# Exploring a minibinder against a Burkholderiaceae carboxylesterase

The target was carboxylesterase 2 from Burkholderiaceae.

Target sequence: MTALLTTIDVETAPNPEFAVILMHGLGADANDFVPLVPELRLGDLPAVRFVFPNATEMPVTGNNGYVMRAWYDILSFEGVNRQVDEAGLKASCERIRELIARENERGIPTSKIFLAGFSQGGAMTYTAGLTHPEKLAGLIVLSGYVPSPGLIDAAFSEANRDTPIFAAHGTQDPVLPIELALQGRDFALAHGCKLEWHTYPMQHSVCGEEVEALRVWLAARLRD

Starting minibinder: MVKLDDDFEDVDLDFDVSDFDEILAELDGDIVLLKTDEDGRLYAFFYSKGGFSAEPIQVKSAEFIEDGRIHLELANGVEIEPKAKKARRRR

The two are predicted to dock like this:
Amino acid sequence: MTALLTTIDVETAPNPEFAVILMHGLGADANDFVPLVPELRLGDLPAVRFVFPNATEMPVTGNNGYVMRAWYDILSFEGVNRQVDEAGLKASCERIRELIARENERGIPTSKIFLAGFSQGGAMTYTAGLTHPEKLAGLIVLSGYVPSPGLIDAAFSEANRDTPIFAAHGTQDPVLPIELALQGRDFALAHGCKLEWHTYPMQHSVCGEEVEALRVWLAARLRD
Amino acid sequence: MVKLDDDFEDVDLDFDVSDFDEILAELDGDIVLLKTDEDGRLYAFFYSKGGFSAEPIQVKSAEFIEDGRIHLELANGVEIEPKAKKARRRR
């Protein structure tokens, strides 16, 4: 329908065998997680193309209408909960499926593609990943939650029920209180998903110990 | 440890948080960066040791309080009190 989202691509070595599509958080852009690639120290493993898409710019209702890159609008904050634009969330998931198709065209099958994201990008990872019709290699949820369980229930992917999930969260996260992350984890577990769960004594961020745990988890998947 | 520079203001002054473009604060060993945009809106960014964060959340209210701390109410209603380390004044 429209042009693909713009991306920054980083390859760990020539001729990538795997891809990771990593979605930034609200108000960030494709550059935000580029530095993660060297920190993962994947140089001795099968080659990976990291794909960092830019969300489109939109007014975010929950941030007083300020225009920023967002995967979906946040309509309101109600205590620790939030109401989100479900139609926009669904539309952004379709934009990510277009990037998956591009990786297929570039020689990487869906079974070797990971979806990953931080915060709003983590919400996208759960939603797009658990509704994607073909089996993915894995889902990486960094400080994320499930904003619309109903969208997942309506289109739950049997192919991805046993897709491995790495999920991590800060116990002191004031932006996405850990109760939201636990609801998302428990939702996935109730669907029979295979989820490795990590917590760290941090706020809304990604700490060094989390990066090391992710490296170990991802390395195991790349060697399979 | 972040070193405060000479233009950092005492909490006891009658200055508002809005007098500053940028405030570097600390909460439980993590960095809280407060930025004011050109329209005067205040946002909070959180950074962990050796890690990443770029998601801003709008700050509903902010007030300097005792011991160099700032009482913040975030857009989601959560209240935190990071300790200011450095600040850059608005002109």

All structures, and all gains, losses and ties in binding, were computed rather than measured.

## Round 1: F46W and L74Q

In the presence of F46W and L74Q, predicted binding appeared diminished. The binder's Phe46, on its third strand, had rested against target Pro174, Val175, Gln203 and His204, and its Leu74 also touched Pro174. The variant could not be placed reliably. Tryptophan may have been too bulky, or glutamine too polar for the proline ring. The starting design remained the parent sequence.

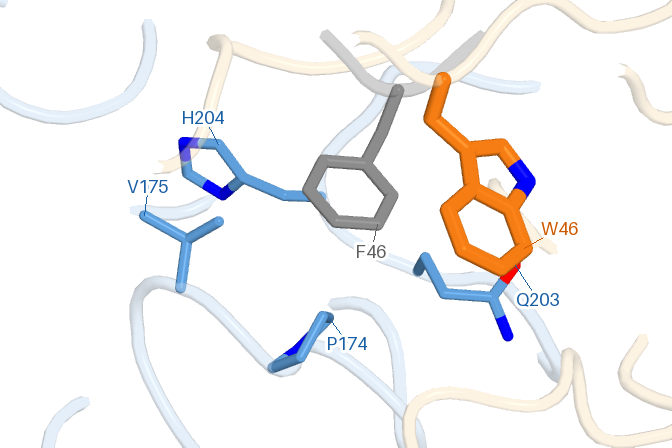
F46W on the earlier pose near target Pro174, Val175, Gln203 and His204, with the old side chain gray, the new one orange and the target's residues blue. Here and below, any dashes link polar atoms that lie close in one sampled model; the discussion ignores those that don't recur across predictions.

## Round 2: S18D and S53N

The S18D/S53N variant behaved in the model as a binder equivalent to the parent sequence. Binder position 18 made no lasting contact either way. In the loop at 53, serine had only grazed target Phe118, whereas asparagine packed against it and made a backbone hydrogen bond to target Asp32. These contacts brought no evident gain, and neither replacement was kept.

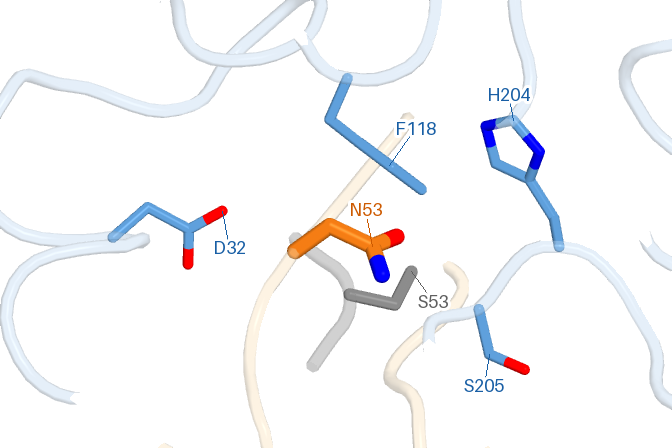
S53N near target Asp32, Phe118, His204 and Ser205.

## Round 3: F46Y and Y47L

For predicted binding, F46Y with Y47L was neutral. The binder's Tyr46 retained phenylalanine's partners and added a hydrogen bond to target Gln203, while Leu47 gave up a faint contact with target Ser205. The pose shifted, bringing binder Tyr43 onto target Asn64 but drawing binder Phe52 away from target Pro35 and Leu36, among other changes. Gains and losses may have cancelled, and the parent sequence stood.

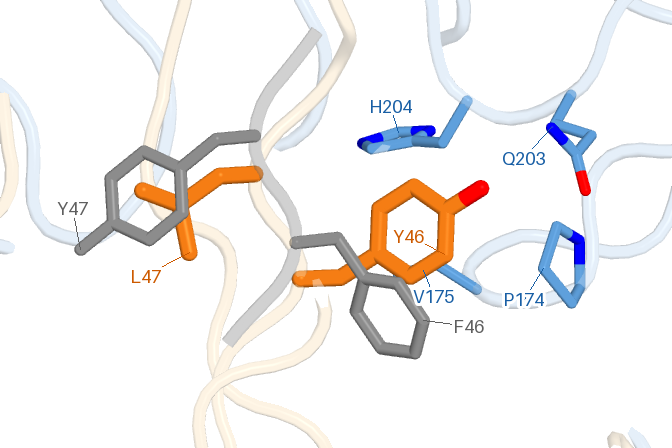
F46Y and Y47L, with the old binder laid onto the new pose, near target Pro174, Val175, Gln203 and His204.

## Round 4: F52Y, E55Y and L74Y

The binder with F52Y, E55Y and L74Y was predicted to underperform the parent sequence and was dropped. Its Phe52 had occupied a hydrophobic patch of target Phe33, Pro35, Leu36 and Val206, and its Glu55 had hydrogen-bonded to target Ser119. No dependable pose emerged. A hydroxyl in that greasy patch could have been costly, as could a large ring at 55 or 74.

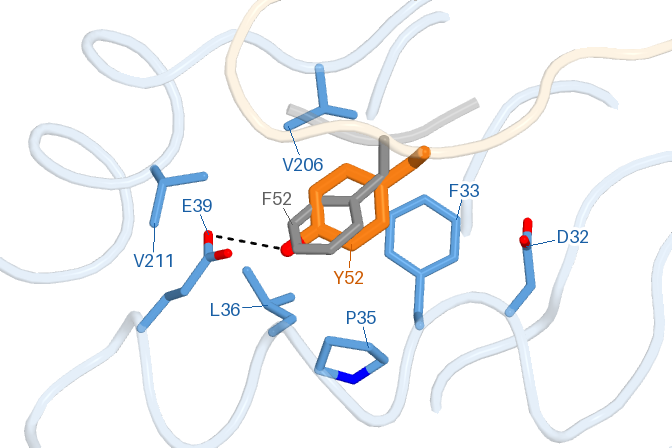
F52Y near target Asp32, Phe33, Pro35, Leu36, Glu39, Val206 and Val211.

## Round 5: K49I and N76D

When K49I and N76D were introduced, predicted binding was greatly weakened, and both were discarded. Binder Lys49 had paired backbone to backbone with target Gly208. Binder Asn76 had packed against target Phe77 and hydrogen-bonded to the backbone of Pro174 and Val175. The variant's pose was uncertain, but aspartate lacks the amide that lets asparagine donate to backbone carbonyls, and branched isoleucine might have strained the loop at 49.

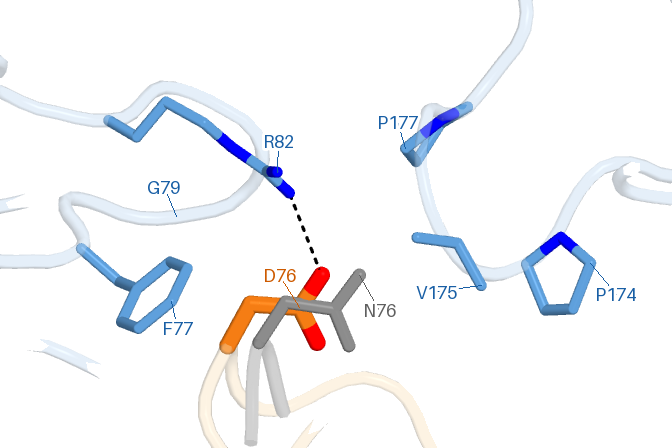
N76D near target Phe77, Gly79, Arg82, Pro174, Val175 and Pro177.

## Round 6: D28E and Y43F

With D28E and Y43F present, modelled binding appeared unaffected. Either acid at binder position 28 only brushed target Gln172 and Gln203. The binder's Phe43 still lay against target Tyr66 and also reached Asn63, suggesting that the ring mattered more than its hydroxyl. Neither replacement was carried forward.

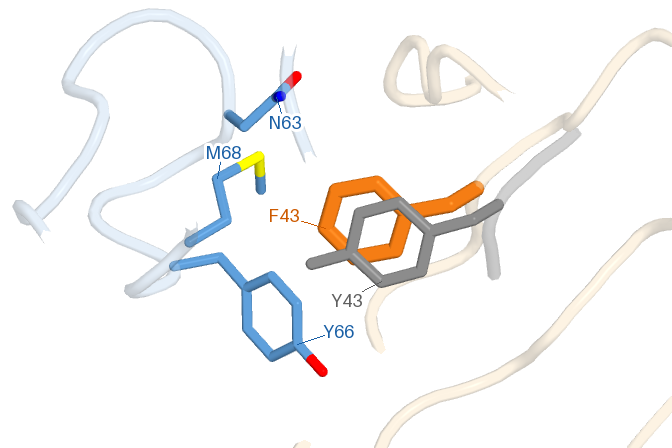
Y43F near target Asn63, Tyr66 and Met68.

## Round 7: F46H and Q58L

The F46H/Q58L variant behaved as a compromised binder in the prediction and was set aside. Binder Gln58 had made only glancing contact with target Asn63 and Asn64, so Phe46 had more packing to lose. Histidine's smaller, polar ring may have suited target Pro174 and Val175 poorly, although no trustworthy pose was available to check.

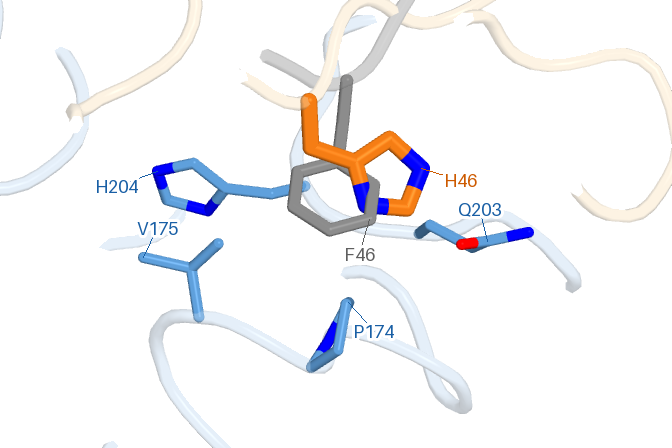
F46H near target Pro174, Val175, Gln203 and His204.

## Round 8: R41E and Q58N

R41E with Q58N was computed to be neutral for binding. The binder's Arg41 had skimmed target Asn64 and Tyr66, and Glu41 hydrogen-bonded to Asn64. Binder Asn58 stayed as marginal as glutamine, while Asp37 gained a hydrogen bond to target Tyr66. Such bonds may have merely replaced bonds to water, and the parent sequence was retained.

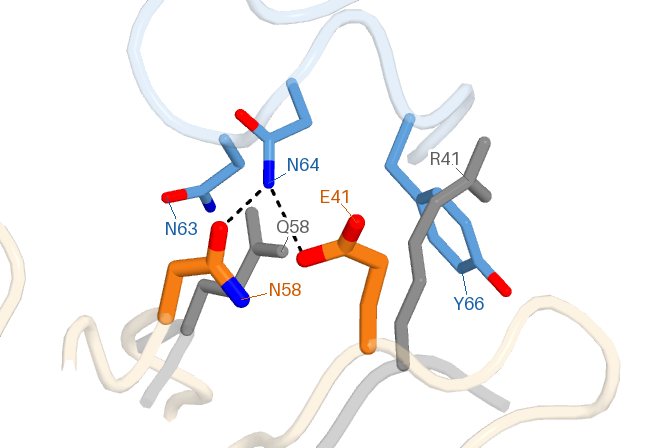
Q58N and R41E near target Asn63, Asn64 and Tyr66.

## Round 9: L27I and E55I

The binder with L27I and E55I fell short of the parent sequence in predicted binding and was not kept. Its Leu27 had leaned on target Gln203, and its Glu55 had reached in among target Leu26, Ser119 and His204. No convincing pose formed. Isoleucine's side chain could not reproduce the hydrogen bond to Ser119, though the altered branching at 27 might also have contributed.

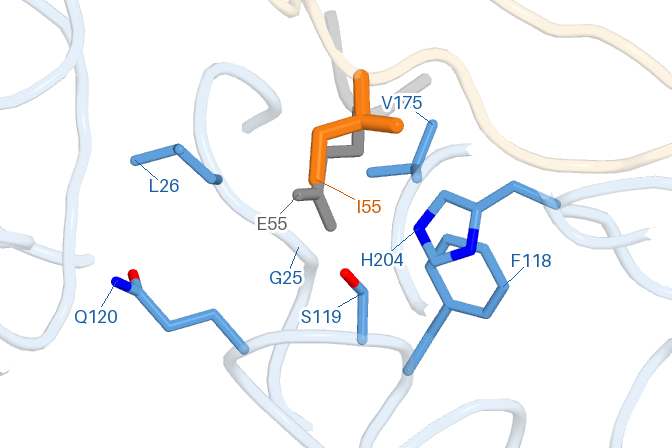
E55I near target Gly25, Leu26, Phe118, Ser119, Gln120, Val175 and His204.

## Round 10: E55I

When E55I alone entered the parent sequence, predicted binding was weakened, again without a reliable pose. This replacement was therefore enough to explain the previous loss, and it was rejected. The site beside target Ser119 and His204 appeared to need a polar partner.

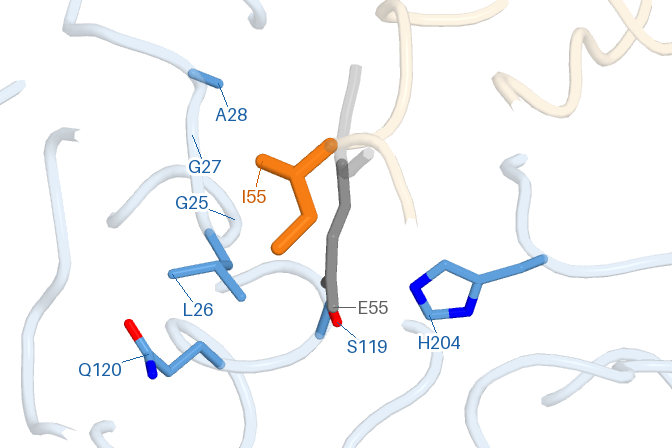
E55I on the earlier pose near target Gly25, Leu26, Gly27, Ala28, Ser119, Gln120 and His204.

## Round 11: E55D

In the presence of E55D, predicted binding appeared enhanced. The binder's Asp55 kept the hydrogen bond to target Ser119 and added others to His204 and the backbone of Leu26. Being one methylene shorter than glutamate, it probably fitted its carboxylate among these groups more easily. This variant became the parent sequence.

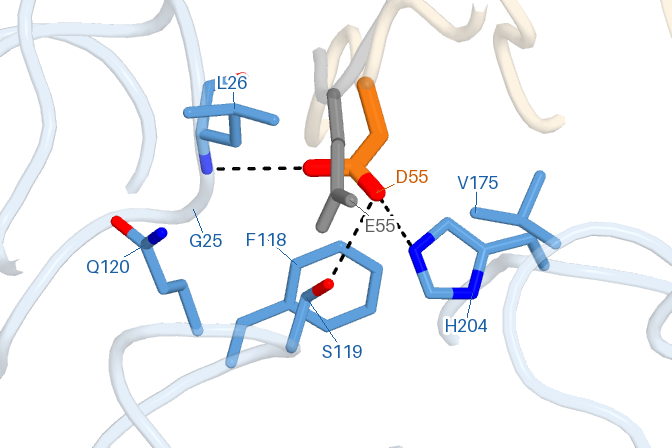
E55D near target Gly25, Leu26, Phe118, Ser119, Gln120, Val175 and His204.

## Round 12: A54K

Variant A54K behaved as a poorer binder in the model and was dropped. Binder Ala54 had just grazed target Asp32, and lysine only grazed Asp32 and Leu26, forming no salt bridge despite the nearby acid. The contacts did not explain the loss.

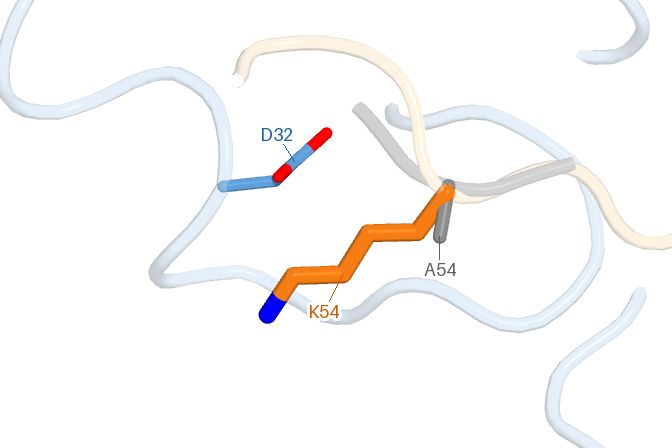
A54K near target Asp32.

## Round 13: D30R, F46L and F52L

For predicted binding, the combination of D30R, F46L and F52L was strongly detrimental. Binder Asp30 had touched target Gln203, Phe46 had covered Pro174 and Val175, and Phe52 had covered Phe33, Pro35 and Leu36. The variant found no settled pose. Leucines may have underfilled both aromatic sites, but the charge reversal at 30 could not be excluded. The parent sequence stayed unchanged.

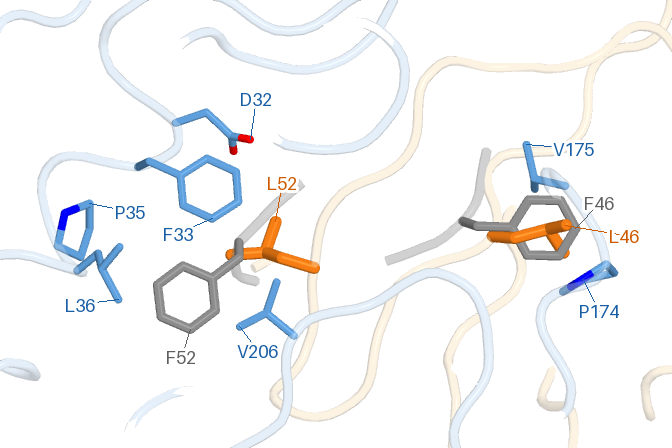
F52L and F46L on the earlier pose near target Asp32, Phe33, Pro35, Leu36, Pro174, Val175 and Val206.

## Round 14: Q58L and A75Y

The binder with Q58L and A75Y was predicted to outbind the parent sequence by a wide margin, and it took over that role. Its Gln58 had packed on target Asn63 and made a backbone hydrogen bond to it; leucine lost the bond but packed against both Asn63 and Tyr66. Binder position 75 traded alanine's contact with target Phe77 for tyrosine's with Asn64. Broader coverage of this target surface may have driven the gain, even though binder Asp55 now sat near the like-charged target Asp32.

Neither replacement was tested alone. The success of a design containing Leu58 did, however, point toward F46H as the problem in round 7.

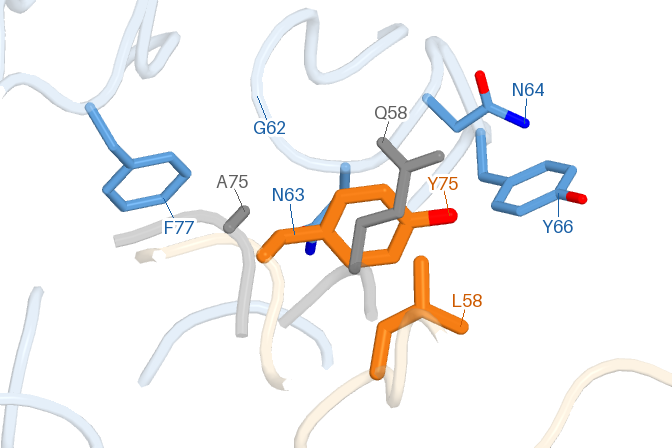
A75Y and Q58L near target Gly62, Asn63, Asn64, Tyr66 and Phe77.

## Round 15: S53N, I57N and V78F

When S53N, I57N and V78F were introduced, predicted binding improved, and all three joined the parent sequence. Unlike the serine it replaced, binder Asn53 hydrogen-bonded to target Asp32, through both that residue's backbone and side chain. Binder Asn57 kept isoleucine's contact with target Val175 but lost His204. On the sixth strand, the larger Phe78 reached target Val80 and Pro177, where valine had touched Pro174.

Elsewhere, binder Leu74 gained target Val175, and Phe52 lost its backbone bond to target Val206. S53N had been part of a tie in round 2, so the new hydrophobic packing was a plausible contributor, but the credit could not be divided.

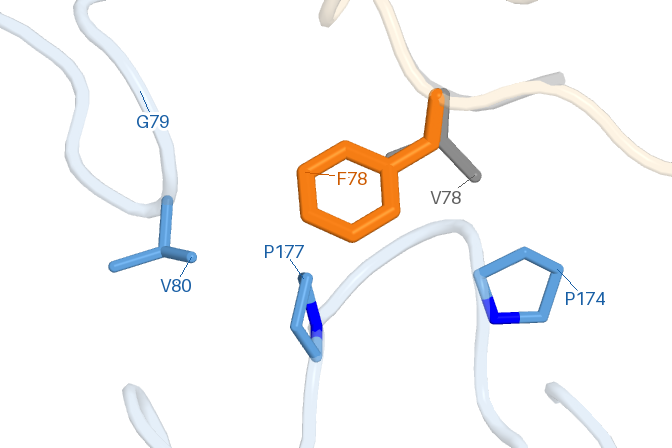
V78F near target Gly79, Val80, Pro174 and Pro177.

## Round 16: F46Y, K49R and D55S

In the presence of F46Y, K49R and D55S, computed binding appeared unaffected. Binder Tyr46 added target Val175 to its contacts, and Arg49 preserved the backbone bond to target Gly208. The binder's Asp55, by now lying against target Phe118, gave way to a serine that turned the charge repulsion with Asp32 into a hydrogen bond. Lost packing by binder Pro56 and Leu74 may have offset these gains. The replacements were not kept.

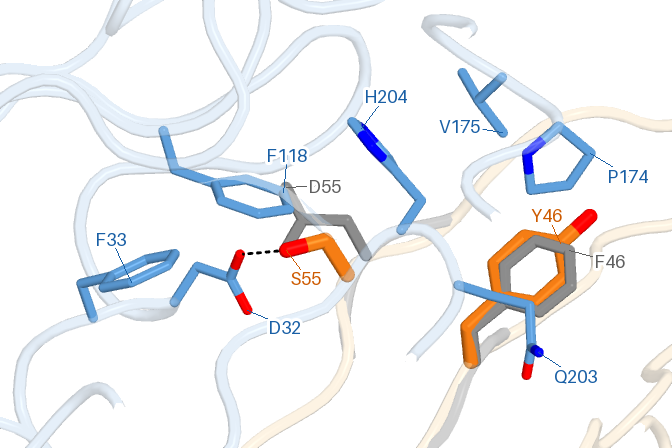
F46Y and D55S near target Asp32, Phe33, Phe118, Pro174, Val175, Gln203 and His204.

## Round 17: F46Y and K49M

The F46Y/K49M variant behaved as a compromised binder in the prediction and was rejected. Binder Tyr46 again gained target Val175 while Leu74 lost it, and Met49 retained the backbone bond to target Gly208, so the contacts offered little explanation. Since Tyr46 had featured in two ties, suspicion fell on the loss of positive charge at 49.

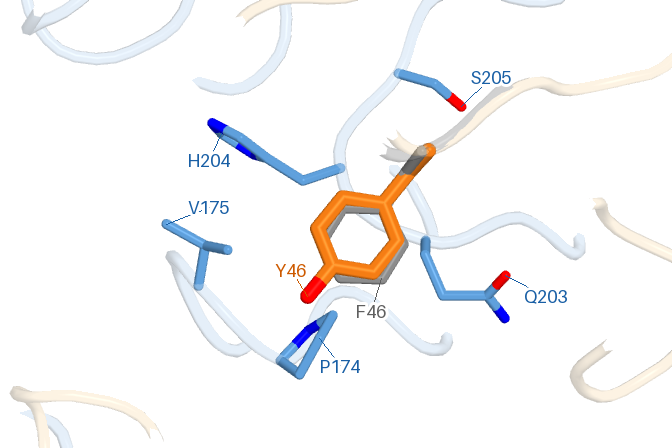
F46Y near target Pro174, Val175, Gln203, His204 and Ser205.

## What the predictions favored

The best design came from round 15 and carried S53N, E55D, I57N, Q58L, A75Y and V78F. It had a confidently modelled interface and was predicted to bind far better than the start.

Final minibinder: MVKLDDDFEDVDLDFDVSDFDEILAELDGDIVLLKTDEDGRLYAFFYSKGGFNADPNLVKSAEFIEDGRIHLELYNGFEIEPKAKKARRRR

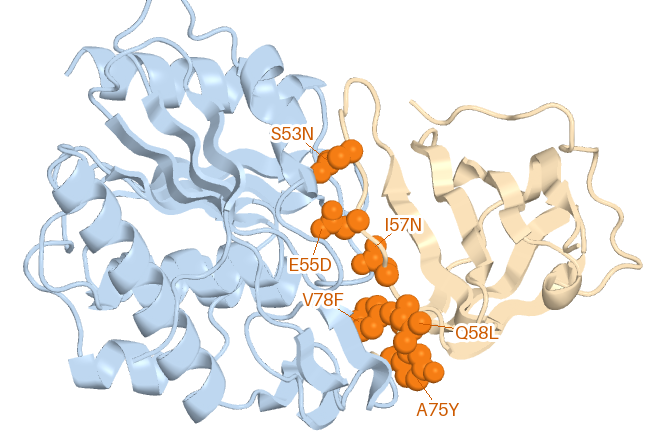
The final complex, with the target pale blue, the binder pale orange and side chains that differ from the start as orange spheres.

The predictions favored aromatic anchors at binder position 46, against target Pro174, Gln203 and His204, and at 52, against the hydrophobic patch around Phe33 and Leu36. Phenylalanine served at both, and tyrosine seemed tolerable at 46. Further packing came from binder Leu58 and Tyr75 around target Asn63, Asn64 and Tyr66, and from Leu74 and Phe78 around Pro174, Val175, Pro177 and Val80.

Binder position 55 appeared to want a short polar side chain: aspartate beat glutamate, and serine held level in combination. The best design also used Asn53 to bond with target Asp32, Ser48 with Ser205, and Asn76 with the backbone of Pro174 and Val175, while keeping a basic residue at 49.

The clearest replacements to avoid were isoleucine at 55 and lysine at 54, each predicted to weaken binding on its own. Evidence from combined replacements also argued, less firmly, against tryptophan, histidine or leucine at 46, tyrosine or leucine at 52, glutamine or tyrosine at 74, aspartate at 76, and hydrophobic residues at 49.